Designing a minibinder against the PB1 domain of rice IAA9

At the centre of this site sat an isoleucine, an oily side chain on a loop, with positively charged lysines and arginines all around it. It belonged to our target, the PB1 domain of auxin-responsive protein IAA9 from Oryza sativa subsp. japonica.

The target sequence was: ANYVKVKKEGDAIGRKVDLALHSSYDELAATLARMFPTNDHQGEKKMANDDHGDAAGPVVTYEDGDGDWMLVGDVPWDDFARSVKRLKILG

The starting minibinder, 87 residues long, was: SNKIQEFREQAQRMFRKALKTELKGVKSKKERKKVMEEIMDEFEDVLEENLEEFLEKNGIFDVSKKAIKKIAKEIVKDFEKIIKAAQ

Computed backbone of the complex, before any changes:
């Protein structure tokens, strides 16, 4: 297990993601979409892509080992998984 | 009316949503209990930190660590009531 805390900007409380169960950014994105749905309508599913408006999905950042906030996806997955301290989902 | 109550209500909403999501398709009473306990442990683990961050974001800096722990324990009791209602 490799639990990383994740919090959506604007939410009072966050969740935890087991990165050991993930091997790619696509898998992480799917987990985050399930944990933090952005759809206001109950019963509708909306997959993150670039089909509506300016953003393809929420911007996700992570804190690295130096305390700097970096953009998720900026490095290969294995480097990310070793360095991430926590995640933040931006507005 | 105050920021602590606001956090408490938001934590309950997030907890209920997490239960609904993670219990989807879980049919066995034994497995449902296990999932609910895992979600409870997850939320409990982040409560104090998230409460402190919430208060700081709202300009409240003088709440002691003892008070934070006491409030977090009250919120855990809220979660326990939610779990009992879901069983």
């Amino acid at each position: 297990a490799n639990y990383v805390k994740v919090k959506k900007e604007g939410d009072a409380i966050g969740r935890k993601v087991d990165l050991a169960l993930h091997s790619s950014y696509d898998e992480l994105a799917a987990t985050l979409a399930r944990m933090f749905p952005t759809n206001d309508h109950q019963g509708e599913k909306k997959m993150a892509n670039d089909d509506h408006g300016d953003a393809a999905g929420p911007v996700v950042t992570y804190e690295d080992g130096d305390g700097d906030w970096m953009l998720v996806g900026d490095v290969p997955w294995d480097d990310f998984a070793r360095s991430v301290k926590r995640l933040k989902i931006l507005g | 009316s105050n920021k602590i109550q606001e956090f408490r209500e938001q934590a309950q909403r997030m907890f209920r949503k997490a239960l609904k999501t993670e219990l989807k398709g879980v049919k066995s009473k034994k497995e449902r209990k296990k999932v609910m306990e895992e979600i409870m442990d997850e939320f409990e683990d982040v409560l104090e930190e998230n409460l402190e961050e919430f208060l700081e974001k709202n300009g409240i800096f003088d709440v002691s660590k003892k008070a934070i722990k006491k409030i977090a324990k009250e919120i855990v009791k809220d979660f326990e009531k939610i779990i009992k209602a879901a069983q």

All structures and binding effects here were model predictions, and experiments might show something different.

The binder met the target with two helices. Its Met14, Phe43, Val46, Leu47 and Asn50 gathered around that isoleucine, target Ile13, while its acidic residues paired with target Lys5, Lys7, Arg15, Lys16, Arg34 and Arg86. A script chose the mutations, and each trial began from the best design so far, which I will call the current lead.

The first trial was Asp45Trp, in the binder's second helix, where the aspartate had formed a salt bridge with target Lys16. In this mutant, predicted target binding was greatly diminished. The binder could no longer be placed reliably, perhaps because a bulky, neutral ring could not replace the charge pairing.

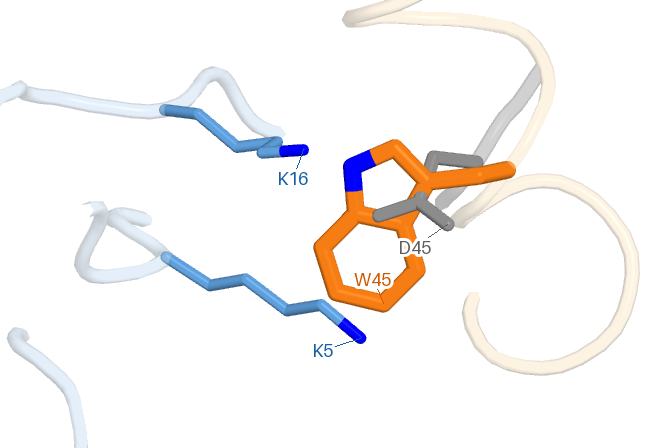
Asp45Trp laid onto the earlier design's pose, with the old side chain in gray, the new one in orange, and target Lys5 and Lys16 in blue. Throughout, dashed lines are the polar contacts of just the one model drawn; the description keeps to bonds found in a majority of the models.

Next came Phe54Trp, further along that helix, where the phenylalanine had rested on target Ala12. Predicted affinity after this mutation stood above that of the current lead, so it was carried forward. The tryptophan kept Ala12 and also reached target Asp11, which suggested that the larger ring covered more of the loop.

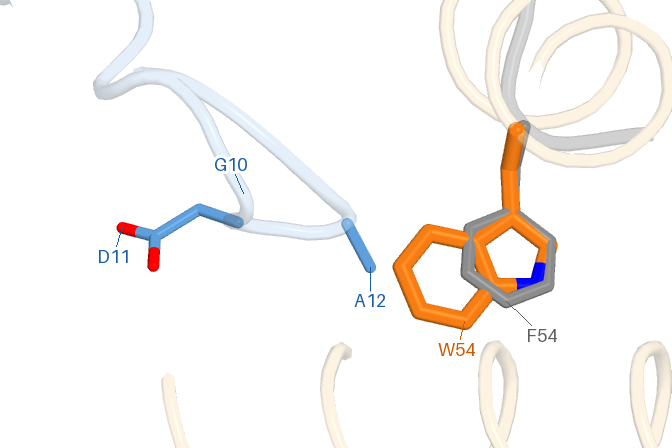
Phe54Trp beside target Gly10, Asp11 and Ala12.

Phe43Trp made the same exchange at a second-helix residue that lay against target Ile13 and Arg15. Modelled target engagement was reduced relative to the current lead. No dependable arrangement of the complex emerged; this position probably had less room for a larger ring.

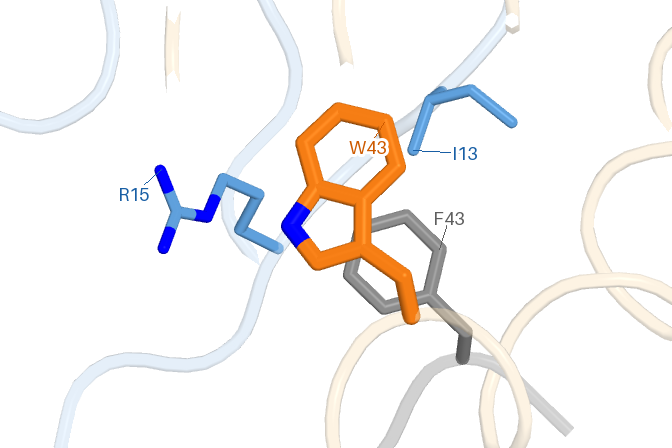
Phe43Trp with target Ile13 and Arg15.

The fourth trial combined Phe43Trp with Glu42Gln. Binder Glu42 had leaned on target Arg15 and Lys16, forming a salt bridge with the arginine and a hydrogen bond to the lysine's backbone. In the double mutant, predicted binding was sharply diminished, and the binder's placement was uncertain. Since the drop exceeded that from Phe43Trp alone, removing the charge likely added a cost.

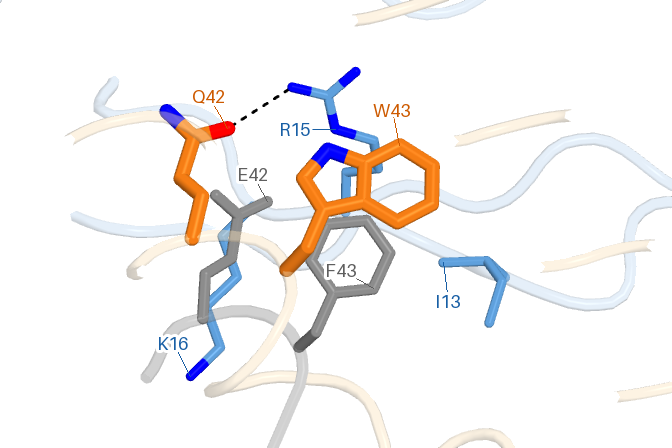
Phe43Trp and Glu42Gln with target Ile13, Arg15 and Lys16.

Asp45Ile returned to the binder aspartate that paired with target Lys16. Computed affinity stood far below that of the current lead, with no trustworthy structure to inspect. Two differently shaped hydrophobic residues had now fared alike here, pointing to the missing charge as the likely cause.

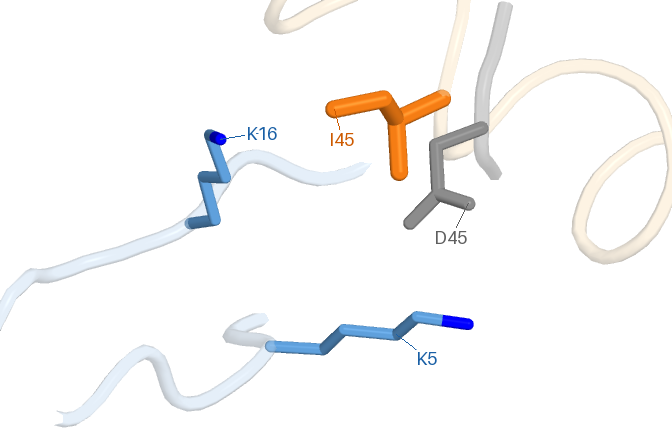
Asp45Ile near target Lys5 and Lys16.

The sixth trial changed both helices, with Ala18Glu and Val46Gln. The alanine had only grazed target Arg15, while the valine had nestled among target Lys5, Ile13 and Lys16. The predicted effect was a large reduction in engagement, and the binder found no clear position. Either crowding at position 18 or polarity at position 46 could have been responsible.

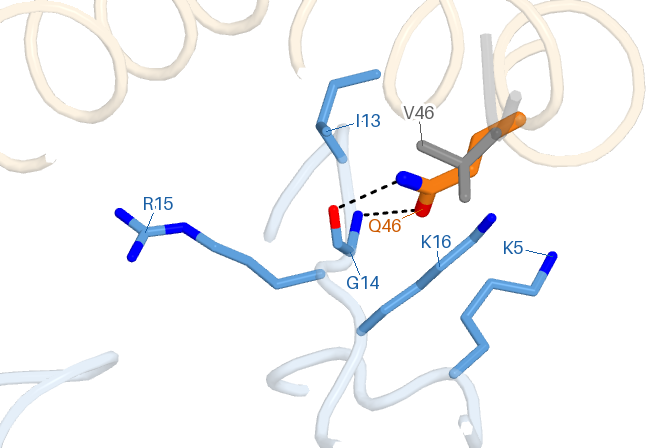
Val46Gln among target Lys5, Ile13, Arg15 and Lys16.

Phe7Ile and Thr21Gln then came together in the first helix, where the phenylalanine had touched target Ala12 and the threonine target Arg34. This mutant's modelled binding was much diminished. Its contacts could not be read with confidence, and the loss of the aromatic ring could not be separated from the arrival of a longer polar side chain.

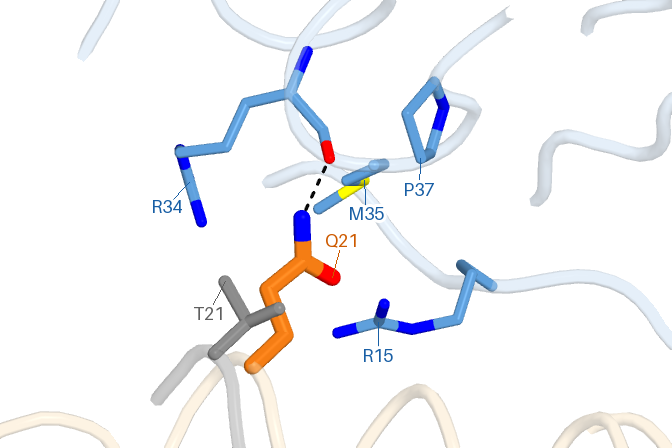
Thr21Gln near target Arg15, Arg34, Met35 and Pro37.

Glu31Leu altered a second-helix residue that had no lasting contact with the target. Expected affinity afterwards stood above that of the current lead, and the mutation joined Phe54Trp. The leucine made no lasting contact either, so the interface did not explain the gain.

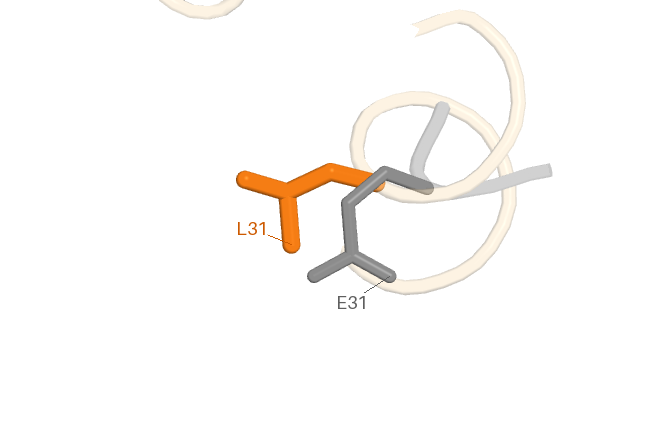
Glu31Leu, with no target residue near enough to be drawn.

Ala11Arg replaced a small first-helix residue that just brushed target Ile13. Predicted engagement was greatly reduced relative to the current lead, and no convincing complex formed in the model. A long, positive side chain may have crowded the loop, or been repelled by the basic surface around it.

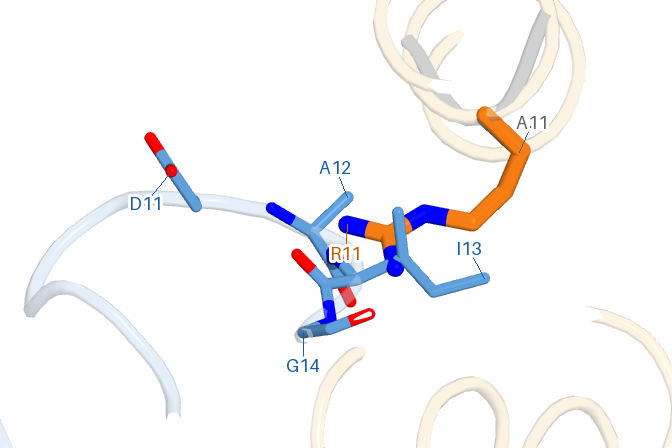
Ala11Arg laid onto the earlier design's pose, beside target Asp11, Ala12, Ile13 and Gly14.

The tenth trial paired Met14Asn, in the first helix, with Val46Leu. In the current lead, the methionine lay against target Ile13 and Phe36, and the valine against target Lys5, Ile13 and Lys16. The mutant's predicted binding was enhanced, and both changes were kept.

The asparagine hydrogen-bonded to the backbone of target Ala12 and Ile13, and the leucine added target Arg15 to the valine's partners. Elsewhere, binder Ala18 settled against Arg15, while binder Lys17 left target Pro37. Backbone bonding and fuller packing were both plausible reasons, but neither mutation was tried alone.

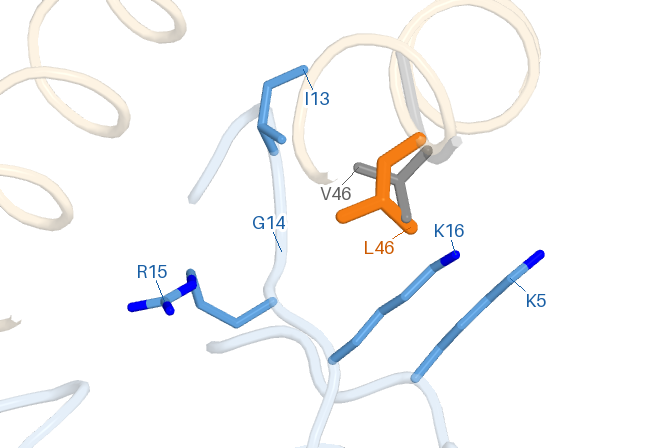
Val46Leu among target Lys5, Ile13, Arg15 and Lys16.

Glu22Asp shortened a first-helix acid that had rested on target Arg15 and formed salt bridges with both it and target Arg34. Computed affinity stood about level with that of the current lead, which stayed in place. The aspartate retained only the bridge to Arg15, and binder Thr21 picked up target Pro37. The bridge to Arg34 thus seemed dispensable, or was offset by the new contact.

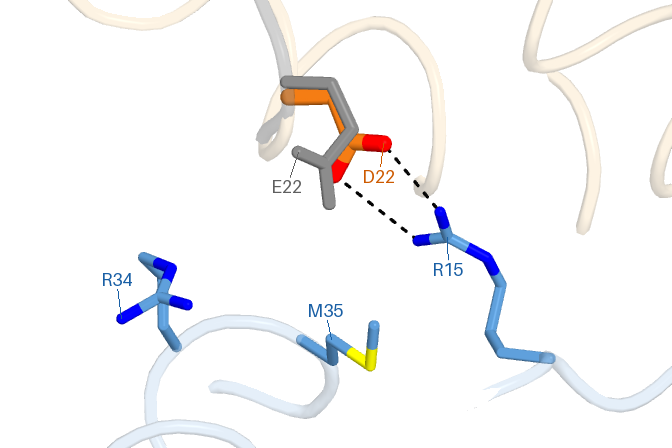
Glu22Asp with target Arg15, Arg34 and Met35.

Glu42Arg reversed the charge of the binder glutamate that held target Arg15 and the backbone of Lys16. The modelled effect was a steep fall in engagement, leaving the binding geometry unresolved. Repulsion from those basic residues was likely, and together with the earlier glutamine result, this argued for an acid here.

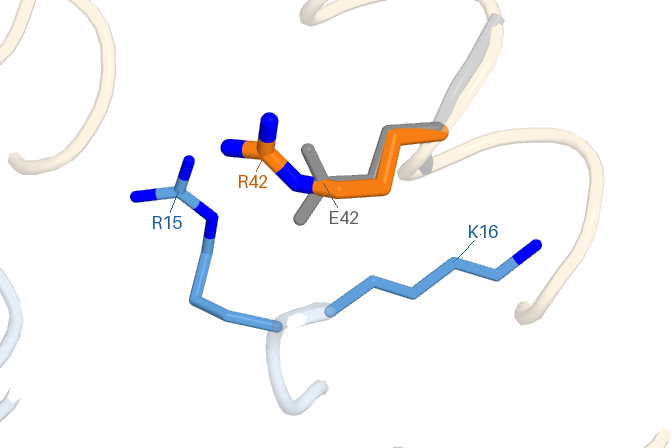
Glu42Arg laid onto the earlier design's pose, facing target Arg15 and Lys16.

Thr21Val exchanged a hydroxyl for a methyl group on the binder residue touching target Arg34. In this mutant, predicted binding was enhanced, and it became the current lead. The valine lay against both Arg34 and target Pro37, and binder Asn50 gained a hydrogen bond to target Lys7. A compact, nonpolar side chain probably suited the proline ring and the arginine's hydrocarbon stem.

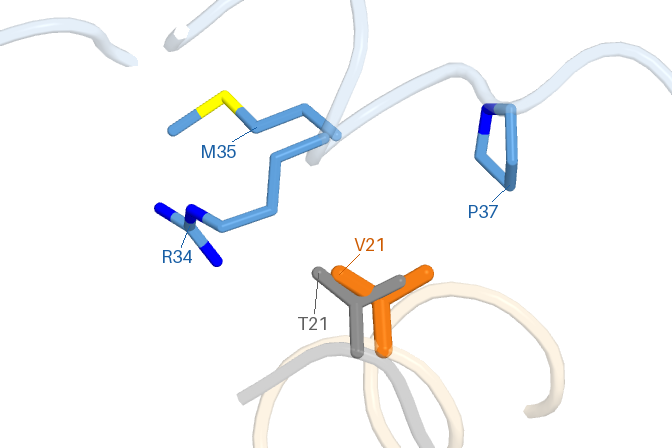
Thr21Val beside target Arg34, Met35 and Pro37.

Leu46Asn changed the binder leucine seated among target Lys5, Ile13, Arg15 and Lys16. Expected affinity stood far below that of the current lead, and the binder had no well-defined placement. With valine and leucine accommodated, and both amide-bearing variants faring poorly, the position appeared to need a hydrophobic side chain.

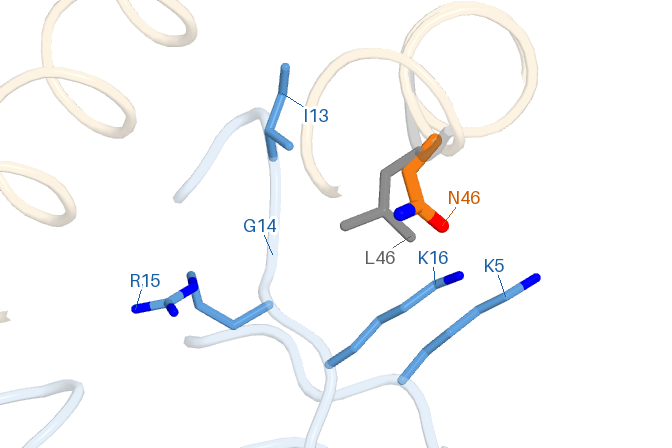
Leu46Asn laid onto the earlier design's pose, among target Lys5, Ile13, Arg15 and Lys16.

Glu22Trp revisited the binder glutamate bridging target Arg15 and Arg34. Predicted engagement was heavily reduced relative to the current lead. The tryptophan leaned on Arg34, but the salt bridges were gone. Contacts along the loop shifted too: binder Gln10 and Asn14 left target Asp11, Asn14 pressed against target Ile13, and the hydrogen bond to the backbone of target Ala12 passed from Asn14 to Gln10. Since aspartate had been tolerated, losing the charge pair with Arg15 was a likely cause, perhaps compounded by bulk.

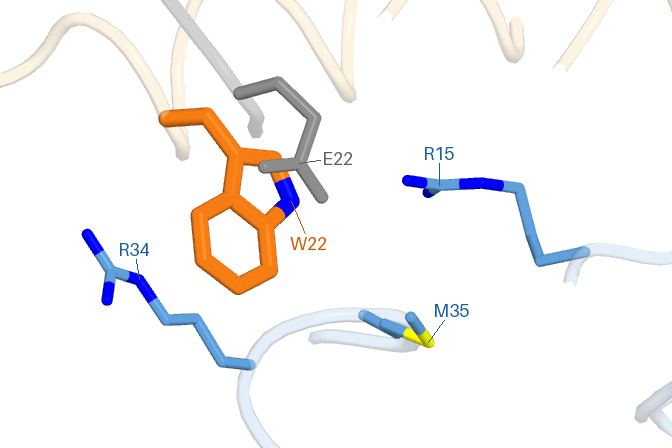
Glu22Trp with target Arg15, Arg34 and Met35.

Asn50Ile replaced the second-helix asparagine that touched target Ile13 and hydrogen-bonded to target Lys7. The mutant's computed binding was greatly diminished. The isoleucine contacted target Ala12 and Ile13, but the hydrogen bond disappeared, and binder Asn14 lost touch with target Asp11. Extra nonpolar contact apparently could not replace a polar partner for the lysine.

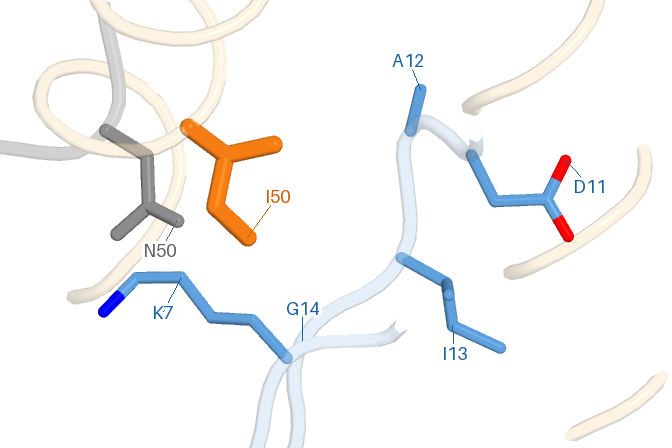
Asn50Ile near target Lys7, Asp11, Ala12 and Ile13.

Ala18Asp put an acid where the binder's alanine rested on target Arg15. Predicted affinity stood far below that of the current lead, and no reliable complex emerged. Opposite charges can attract, but this close approach may have left no room for a carboxylate, a reading consistent with the earlier variant containing Ala18Glu.

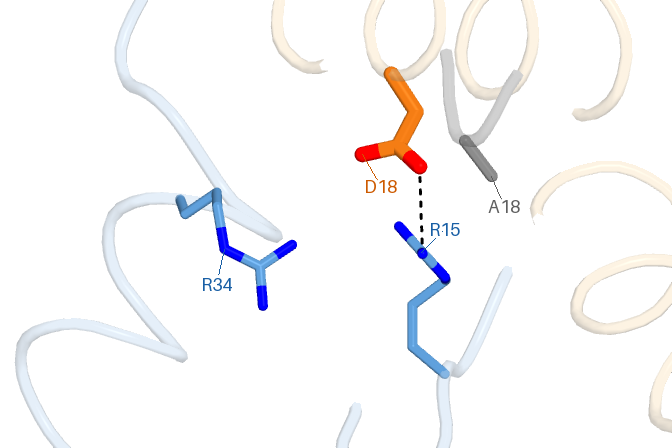
Ala18Asp beside target Arg15 and Arg34.

The best design overall therefore carried Met14Asn, Thr21Val, Glu31Leu, Val46Leu and Phe54Trp. Its predicted binding was far better than that of the starting design, and its interface was modelled with confidence.

Its sequence was: SNKIQEFREQAQRNFRKALKVELKGVKSKKLRKKVMEEIMDEFEDLLEENLEEWLEKNGIFDVSKKAIKKIAKEIVKDFEKIIKAAQ

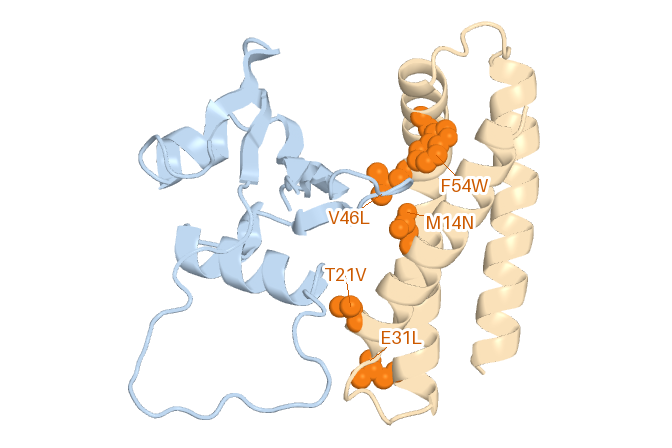
The whole final complex, with the target in pale blue, the binder in pale orange, and side chains that differ from the start as orange spheres.

So what did this target want from a binder? The predictions favored a hydrophobic cradle for target Ile13, built from binder Phe7, Ala11, Phe43, Leu46 and Leu47. They also favored a broad aromatic ring at binder position 54, over target Ala12, and a compact nonpolar residue at position 21, against target Arg34 and Pro37. Binder Asn14 offered hydrogen bonds to the loop's backbone, though its contribution was never separated from that of Leu46, and the benefit of Leu31 remained unexplained.

Around that core, the predictions favored acids at binder positions 22, 42 and 45, facing target Arg15 and Lys16, and a hydrogen-bonding side chain at position 50, facing target Lys7. Binder Glu49 and Glu53 supplied further salt bridges but were never varied. The changes to avoid were removing or reversing the tested negative charges at the interface, making position 46 polar or position 50 oily, enlarging Phe43, and putting larger, charged residues in place of the binder's alanines at positions 11 and 18.